Interviewer: How does a nanobody grip a site where acidic side chains crowd around small hydrophobic patches and exposed loop backbone? The target is a DUF2442 domain-containing protein from Bacillales.

Target sequence: MILINKVDPIPGMDGWLLIDFTDGSKKFVDIKPHMEGVLEQLKDREFFGKVFVDNELKTVTWPGELDLDPDQLYREGIDLIEIKKMIEVAKDNNFLERA

Starting nanobody: QVQLQESGGGLVQAGGSLRLSCAASGRTFNTNFRGWYRQAPGKEREFVATIIYDGKANYADSVKGRFTISRDNAKNTVYLQMNSLKPEDTAVYYCAAVKGLSLDFRYDDPADYDYWGQGTQVTVSS

Here is the predicted structure of the unmutated complex.
Amino acid sequence: MILINKVDPIPGMDGWLLIDFTDGSKKFVDIKPHMEGVLEQLKDREFFGKVFVDNELKTVTWPGELDLDPDQLYREGIDLIEIKKMIEVAKDNNFLERA
Amino acid sequence: QVQLQESGGGLVQAGGSLRLSCAASGRTFNTNFRGWYRQAPGKEREFVATIIYDGKANYADSVKGRFTISRDNAKNTVYLQMNSLKPEDTAVYYCAAVKGLSLDFRYDDPADYDYWGQGTQVTVSS
Repeated sequence: MILINKVDPIPGMDGWLLIDFTDGSKKFVDIKPHMEGVLEQLKDREFFGKVFVDNELKTVTWPGELDLDPDQLYREGIDLIEIKKMIEVAKDNNFLERA
Repeated sequence: QVQLQESGGGLVQAGGSLRLSCAASGRTFNTNFRGWYRQAPGKEREFVATIIYDGKANYADSVKGRFTISRDNAKNTVYLQMNSLKPEDTAVYYCAAVKGLSLDFRYDDPADYDYWGQGTQVTVSS
């Protein structure tokens, strides 16, 4: 069962979270596409920034008991390791194009 | 694991009132989001009401103004106050909960709920 140890908003990336999962993985999740209906209040930058991990639920939570399903965050998240690989490929591709 | 226990159902005359309760037990993962659904014989399960974060409520059009959903966080219990009951309200009423909000959660879609109670019968006589 995958739960969450830590969550941080990302400076300069409105609506994004960096999430540390209990299996040791770290993933980026873009919440912006989902800020409608029951999550519409997350459009408020000040409210969004109050995100935390509830000690009992071990998931992403906002004040007022708004807590997210950690399994979905795990499935939709972009693994930090994959982002590092993409950056390396972009650098190599730029290098190869000069040749 | 969460277990939901409904109570408060029964037989009541048209125009009467009932208060349903939904108590949650087990590891507490949401103290905040519960839905009520109902199912009459031969019909599909129908959305009745939800209470979401910050205590905001949503209602089916057929029950607006007659039903009120509320929450007691100290008891991990959600209530459905049903006033001005009609024979059409006769059904088994189910409490539903989620382990956490999905990013595309729809409160009026029973497929989006993870946990269900066993139901409580409400019968409204004319």

Designer: It has to cover the greasy patches while satisfying the polar groups nearby. Initially, binder Leu101 in CDR3 pairs its backbone with target Asp67 and Asp69, binder Lys99 forms salt bridges with target Asp69 and Asp71, and binder Leu103 rests against target His34, Gln72 and Leu73. Numbering is sequential along each chain. All structures and changes in binding here come from computation, not measurement.

Interviewer: What does L101K+F105L do in the first round?

Designer: It gives a predicted loss. Binder Leu101 and Phe105 both cover target Val38, and the variant cannot be placed reliably. Putting a charge on that hydrophobic patch may be costly, though the two mutations aren't separated.

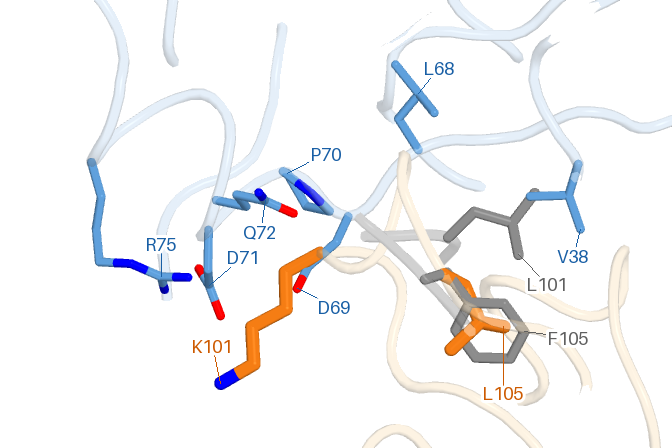
L101K+F105L laid onto the earlier pose near target Val38 and Asp69, with old side chains gray, new ones orange and target residues blue. Dashes in these pictures mark polar contacts in a single prediction; some don't hold up in repeat predictions, and the text doesn't count them.

Interviewer: And T28R+N30S, in CDR1?

Designer: The modelled interaction gets stronger, making this the running best. Binder Thr28 only grazes target Leu57, whereas the longer arginine lies against target Leu3. Binder Ser30, like the asparagine, brushes target Asp67. The added reach may help, but either mutation could be responsible.

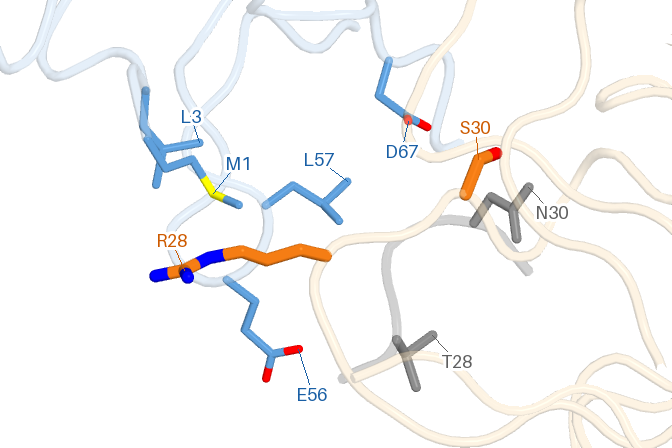
T28R+N30S near target Leu3, Leu57 and Asp67, with the old binder laid onto the new pose.

Interviewer: What about adding T31K+F33Y?

Designer: The calculation favors it, so both carry forward. Binder Thr31 skims target Glu65, while lysine forms a salt bridge with target Glu56. Binder Tyr33 meets target Val38, where phenylalanine had no lasting contact. Together these plausibly outweigh the hydrogen bonds lost by binder Asn32 and Tyr53.

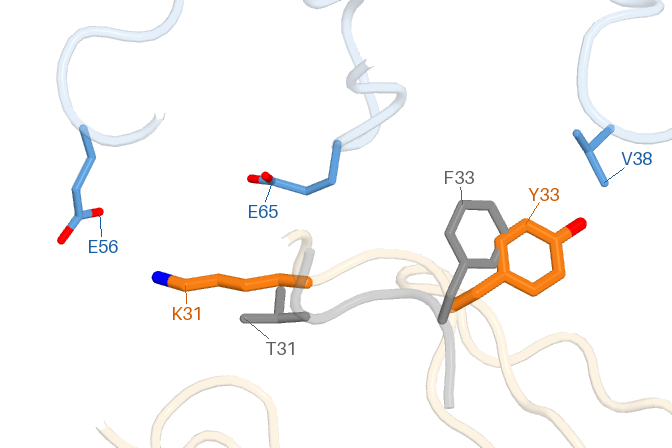
T31K+F33Y beside target Val38, Glu56 and Glu65.

Interviewer: How does Y53G+G100L fare?

Designer: It is expected to be a much weaker binder. Glycine gives up binder Tyr53's contact with target Glu65, and binder Leu100 presses against target Asp67 and Asp69, which Gly100 hardly reached. The pose shifts, and binder Lys99 loses its salt bridge to target Asp71.

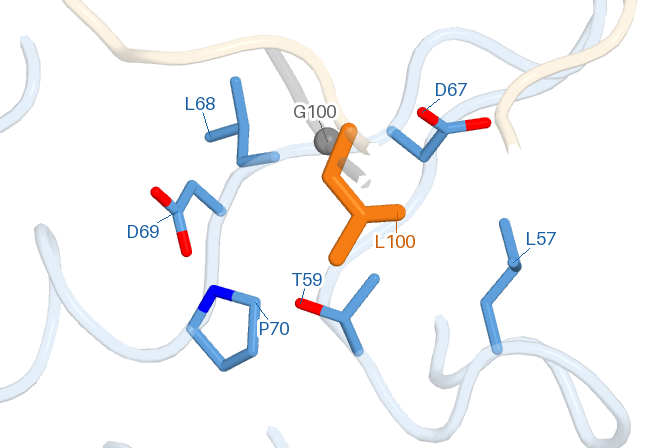
G100L among target Leu57, Asp67 and Asp69.

Interviewer: What happens with R28L+Y53R?

Designer: A large predicted loss. Binder Leu28 settles against target Met1 and Leu57, which arginine only brushed, and binder Arg53 keeps the tyrosine's contact with target Glu65 while adding a salt bridge. Those contacts look attractive and don't explain the result.

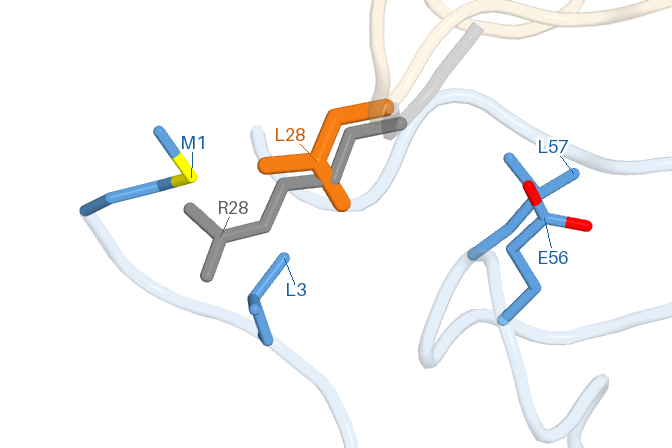
R28L near target Met1, Leu3 and Leu57.

Interviewer: And Y33F+L101N?

Designer: It is strongly disfavored by the calculation, with no dependable pose. Binder Tyr33, beside target Val38, loses its hydroxyl. Asparagine at binder position 101 could in principle keep the backbone pairing, but its amide probably suits the hydrophobic surroundings poorly.

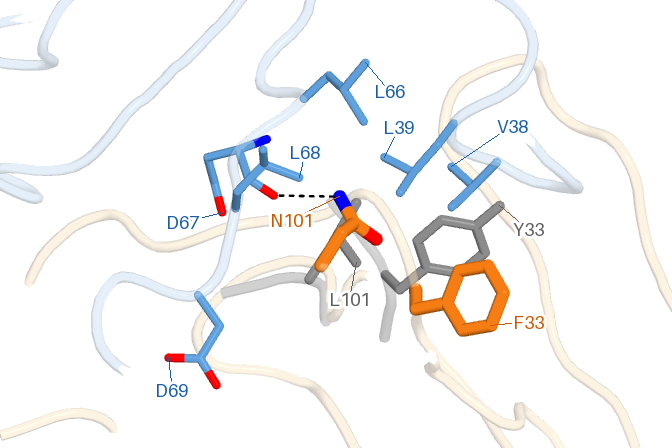
Y33F+L101N near target Val38, Leu66 and Asp67.

Interviewer: What comes of S30N+L101I?

Designer: The modelled interaction gets weaker. Binder Asn30 keeps the serine's hydrogen bond to target Asp67, and binder Ile101 retains the backbone pairing while adding contact with target Leu66 and Asp67. Binder Asn32 and Tyr53 rearrange around target Glu65, but nothing clearly accounts for the loss.

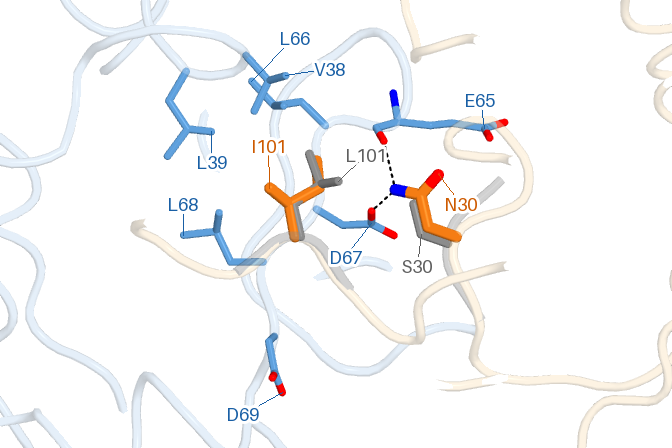
S30N+L101I beside target Glu65, Leu66 and Asp67.

Interviewer: What does L103F do alone?

Designer: It is predicted to be deleterious. The ring keeps the leucine's partners and also reaches target Ile31 and Glu76, but binder Asp104 loses its hydrogen bond to target His34. The extra bulk may disturb its neighbor more than it improves the fit.

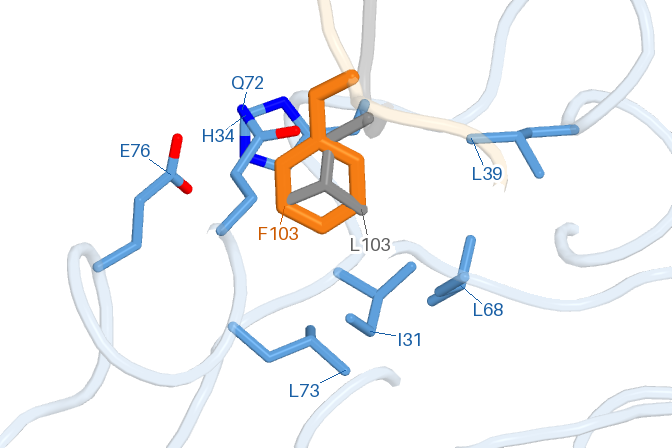
L103F among target Ile31, His34, Gln72 and Glu76.

Interviewer: How about N32L+L101F?

Designer: The predicted loss is large. Binder Asn32 hydrogen-bonds to the backbone of target Glu65, which a leucine side chain cannot do. Binder Phe101 keeps the backbone pairing and touches target Val38 and Leu66, while binder Leu103 loses contact with target Leu68. Either mutation could be at fault.

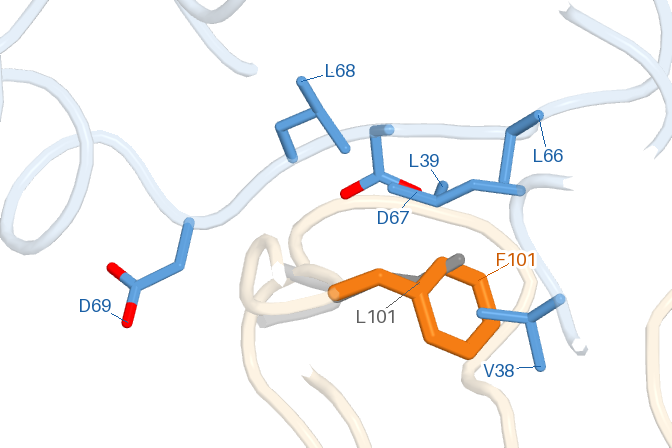
L101F near target Val38, Leu66 and Leu68.

Interviewer: And Y33W+L103H?

Designer: A far weaker binder is expected, and its placement is uncertain. Tryptophan may be too large beside target Val38, while histidine puts a polar ring where binder Leu103 nestles against target His34, Leu68 and Leu73.

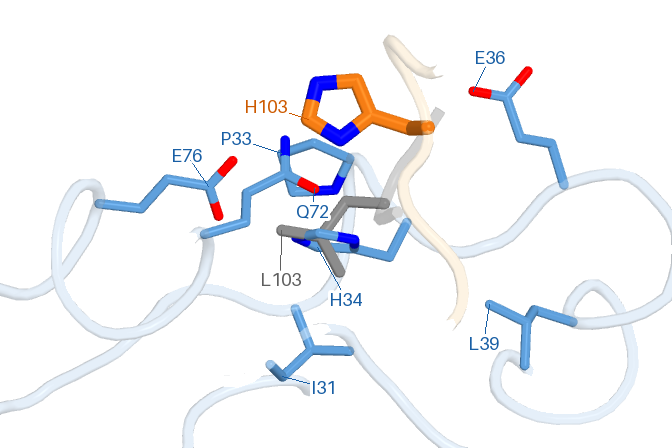
L103H near target His34, Leu39 and Gln72.

Interviewer: Where does N32D+Y33F lead?

Designer: To a much weaker modelled interaction, without a trustworthy pose. Aspartate removes binder Asn32's side-chain hydrogen-bond donor and brings negative charge toward target Glu65. That is a plausible penalty, although binder Tyr33's missing hydroxyl may also matter.

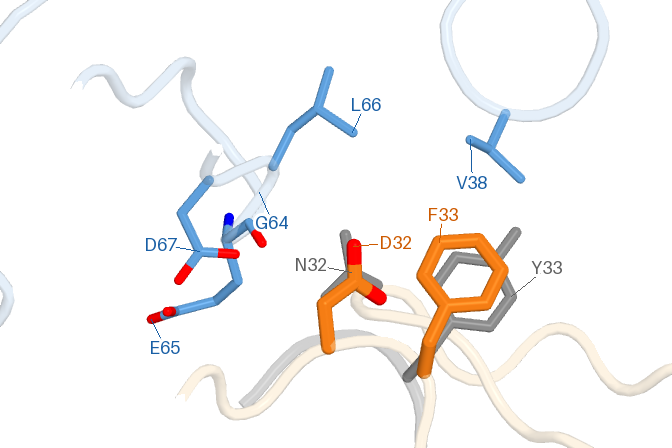
N32D+Y33F near target Val38, Glu65 and Asp67.

Interviewer: What about S30A+K99N?

Designer: It is predicted to be strongly deleterious, and no reliable arrangement emerges. Alanine cannot make binder Ser30's hydrogen bond to target Asp67, and neutral asparagine cannot replace binder Lys99's salt bridges to target Asp69 and Asp71. Those carboxylates presumably need their partners.

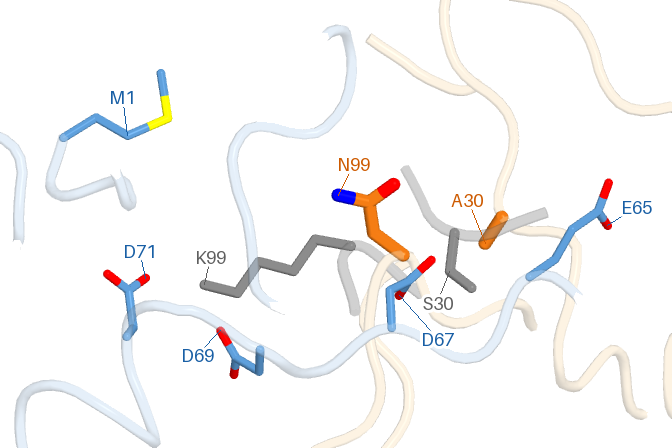
S30A+K99N near target Asp67, Asp69 and Asp71.

Interviewer: How does N32H do by itself?

Designer: The calculation strongly disfavors it. Histidine lies against target Val38 and Leu66, giving up the asparagine's hydrogen bond to the backbone of target Glu65. This round isolates binder position 32 and suggests that the small neutral amide matters, consistent with the leucine and aspartate variants.

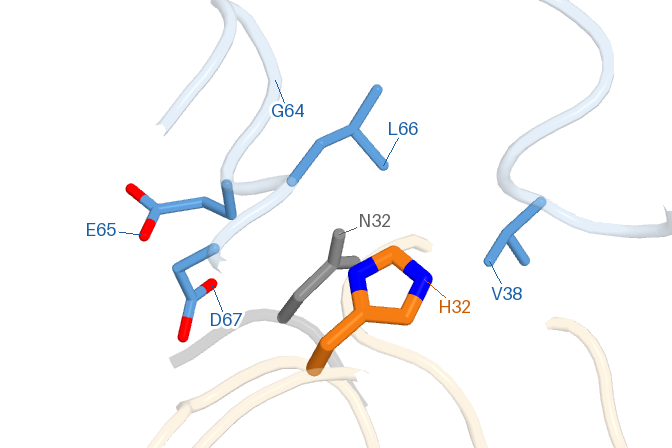
N32H among target Val38, Glu65 and Leu66.

Interviewer: And L101I by itself?

Designer: That is a predicted gain, and it joins the running best. Isoleucine keeps the backbone bonds to target Asp67 and Asp69 and adds side-chain contact with target Val38, Leu66 and Asp67. Branching closer to the backbone seems to fit this patch. The earlier loss with S30N+L101I therefore points to S30N, at least in that combination.

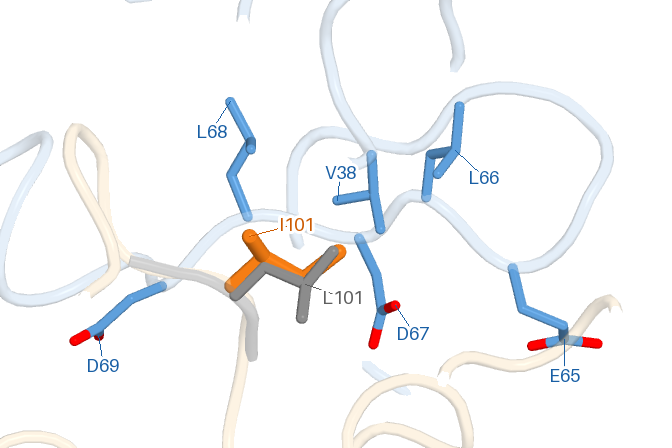
L101I beside target Val38, Leu66, Asp67 and Asp69.

Interviewer: From there, what does S30M+S102T do?

Designer: The modelled interaction gets much weaker. Methionine forfeits binder Ser30's hydrogen bond to target Asp67. Binder Thr102 leans on target Asp69 and Gln72 more than serine did, but binder Lys99 loses its packing against target Asp69 and Asp71, perhaps through crowding.

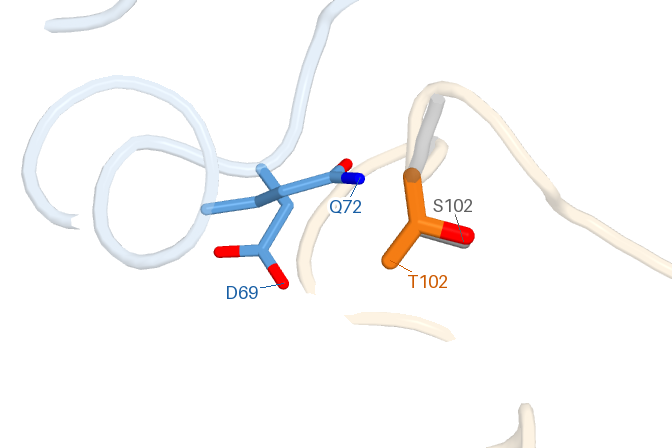
S102T beside target Asp69 and Gln72.

Interviewer: What of R28G+L103I?

Designer: It brings a large predicted loss. Binder Gly28 trades the arginine's glancing contacts for a backbone hydrogen bond with target Glu56. Binder Ile103 touches target Pro33 and His34 but loses the leucine's packing against target Leu68 and Gln72. The branching that suits binder position 101 may fit poorly here.

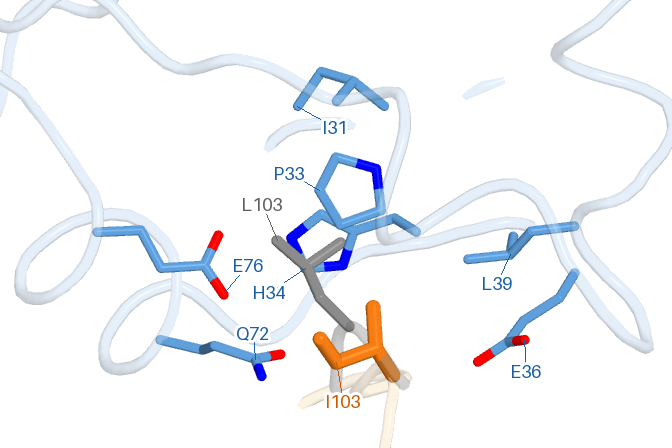
L103I near target Pro33, His34 and Gln72.

Interviewer: And Y53R+S102E?

Designer: This is expected to be a much weaker binder. Where binder Ser102 made only light contact, glutamate sits close to target Asp69, and the like charges probably repel. Arginine replacing binder Tyr53 again forms a salt bridge with target Glu65, and again the variant loses.

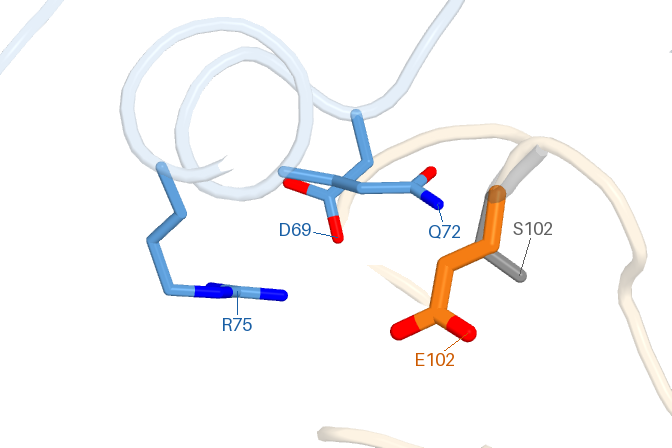
S102E near target Asp69, Gln72 and Arg75.

Interviewer: What does G100Y change?

Designer: It is predicted to be neutral, so the running best keeps glycine. Tyrosine hydrogen-bonds to the backbone of target Leu57 and spreads over target Thr59, Leu68, Asp69 and Pro70. Meanwhile binder Lys99 loses its salt bridge to target Asp71, which may cancel the benefit.

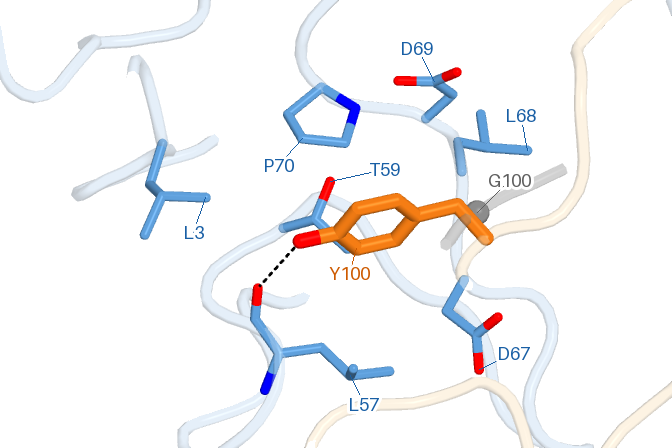
G100Y among target Leu57, Thr59, Asp69 and Pro70.

Interviewer: How does R27H+K99H fare?

Designer: The calculation disfavors it. Binder Arg27 has no stable partner, and histidine there merely grazes target Glu56. Binder His99 touches target Met1 and Pro70 in place of the lysine's salt bridge to target Asp71. A mostly uncharged histidine is probably a poor substitute beside that acid.

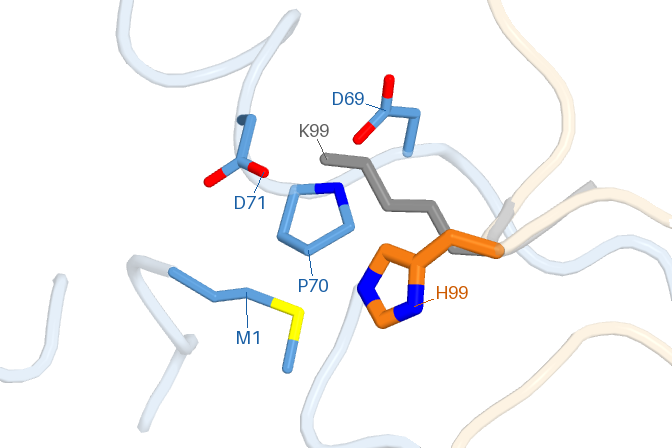
K99H near target Met1, Pro70 and Asp71.

Interviewer: Which design comes out best overall?

Designer: The one carrying T28R+N30S+T31K+F33Y+L101I. It is expected to be a much stronger binder than the start, though confidence in its modelled interface is moderate.

Final sequence: QVQLQESGGGLVQAGGSLRLSCAASGRRFSKNYRGWYRQAPGKEREFVATIIYDGKANYADSVKGRFTISRDNAKNTVYLQMNSLKPEDTAVYYCAAVKGISLDFRYDDPADYDYWGQGTQVTVSS

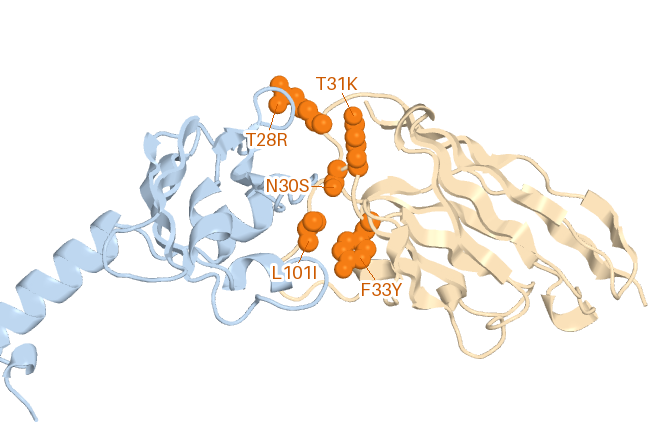
The whole final complex, with the target pale blue, the binder pale orange and side chains that differ from the start as orange spheres.

Interviewer: So what does this target want from a binder?

Designer: The predictions favor a CDR3 whose backbone pairs with target Asp67 and Asp69, with isoleucine at binder position 101 covering target Val38 and Leu66. On either side, they favor a positive binder Lys99 at target Asp71 and an aliphatic binder Leu103 against target His34, Leu68 and Gln72.

In CDR1 they favor small, neutral hydrogen-bonding side chains: binder Ser30 for target Asp67, and binder Asn32 for the backbone of target Glu65. Binder Lys31 and Tyr53 lie against target Glu65, and binder Tyr33 against target Val38, though their individual contributions, like that of binder Arg28, remain unresolved.

The predictions argue against histidine at binder position 32 and phenylalanine at 103. Less certainly, because those mutations come in pairs, they discourage polar side chains at 101, acids at 32 or 102, and removing the charge at 99. Extra contact is seldom a predicted gain here when it displaces an existing hydrogen bond or salt bridge.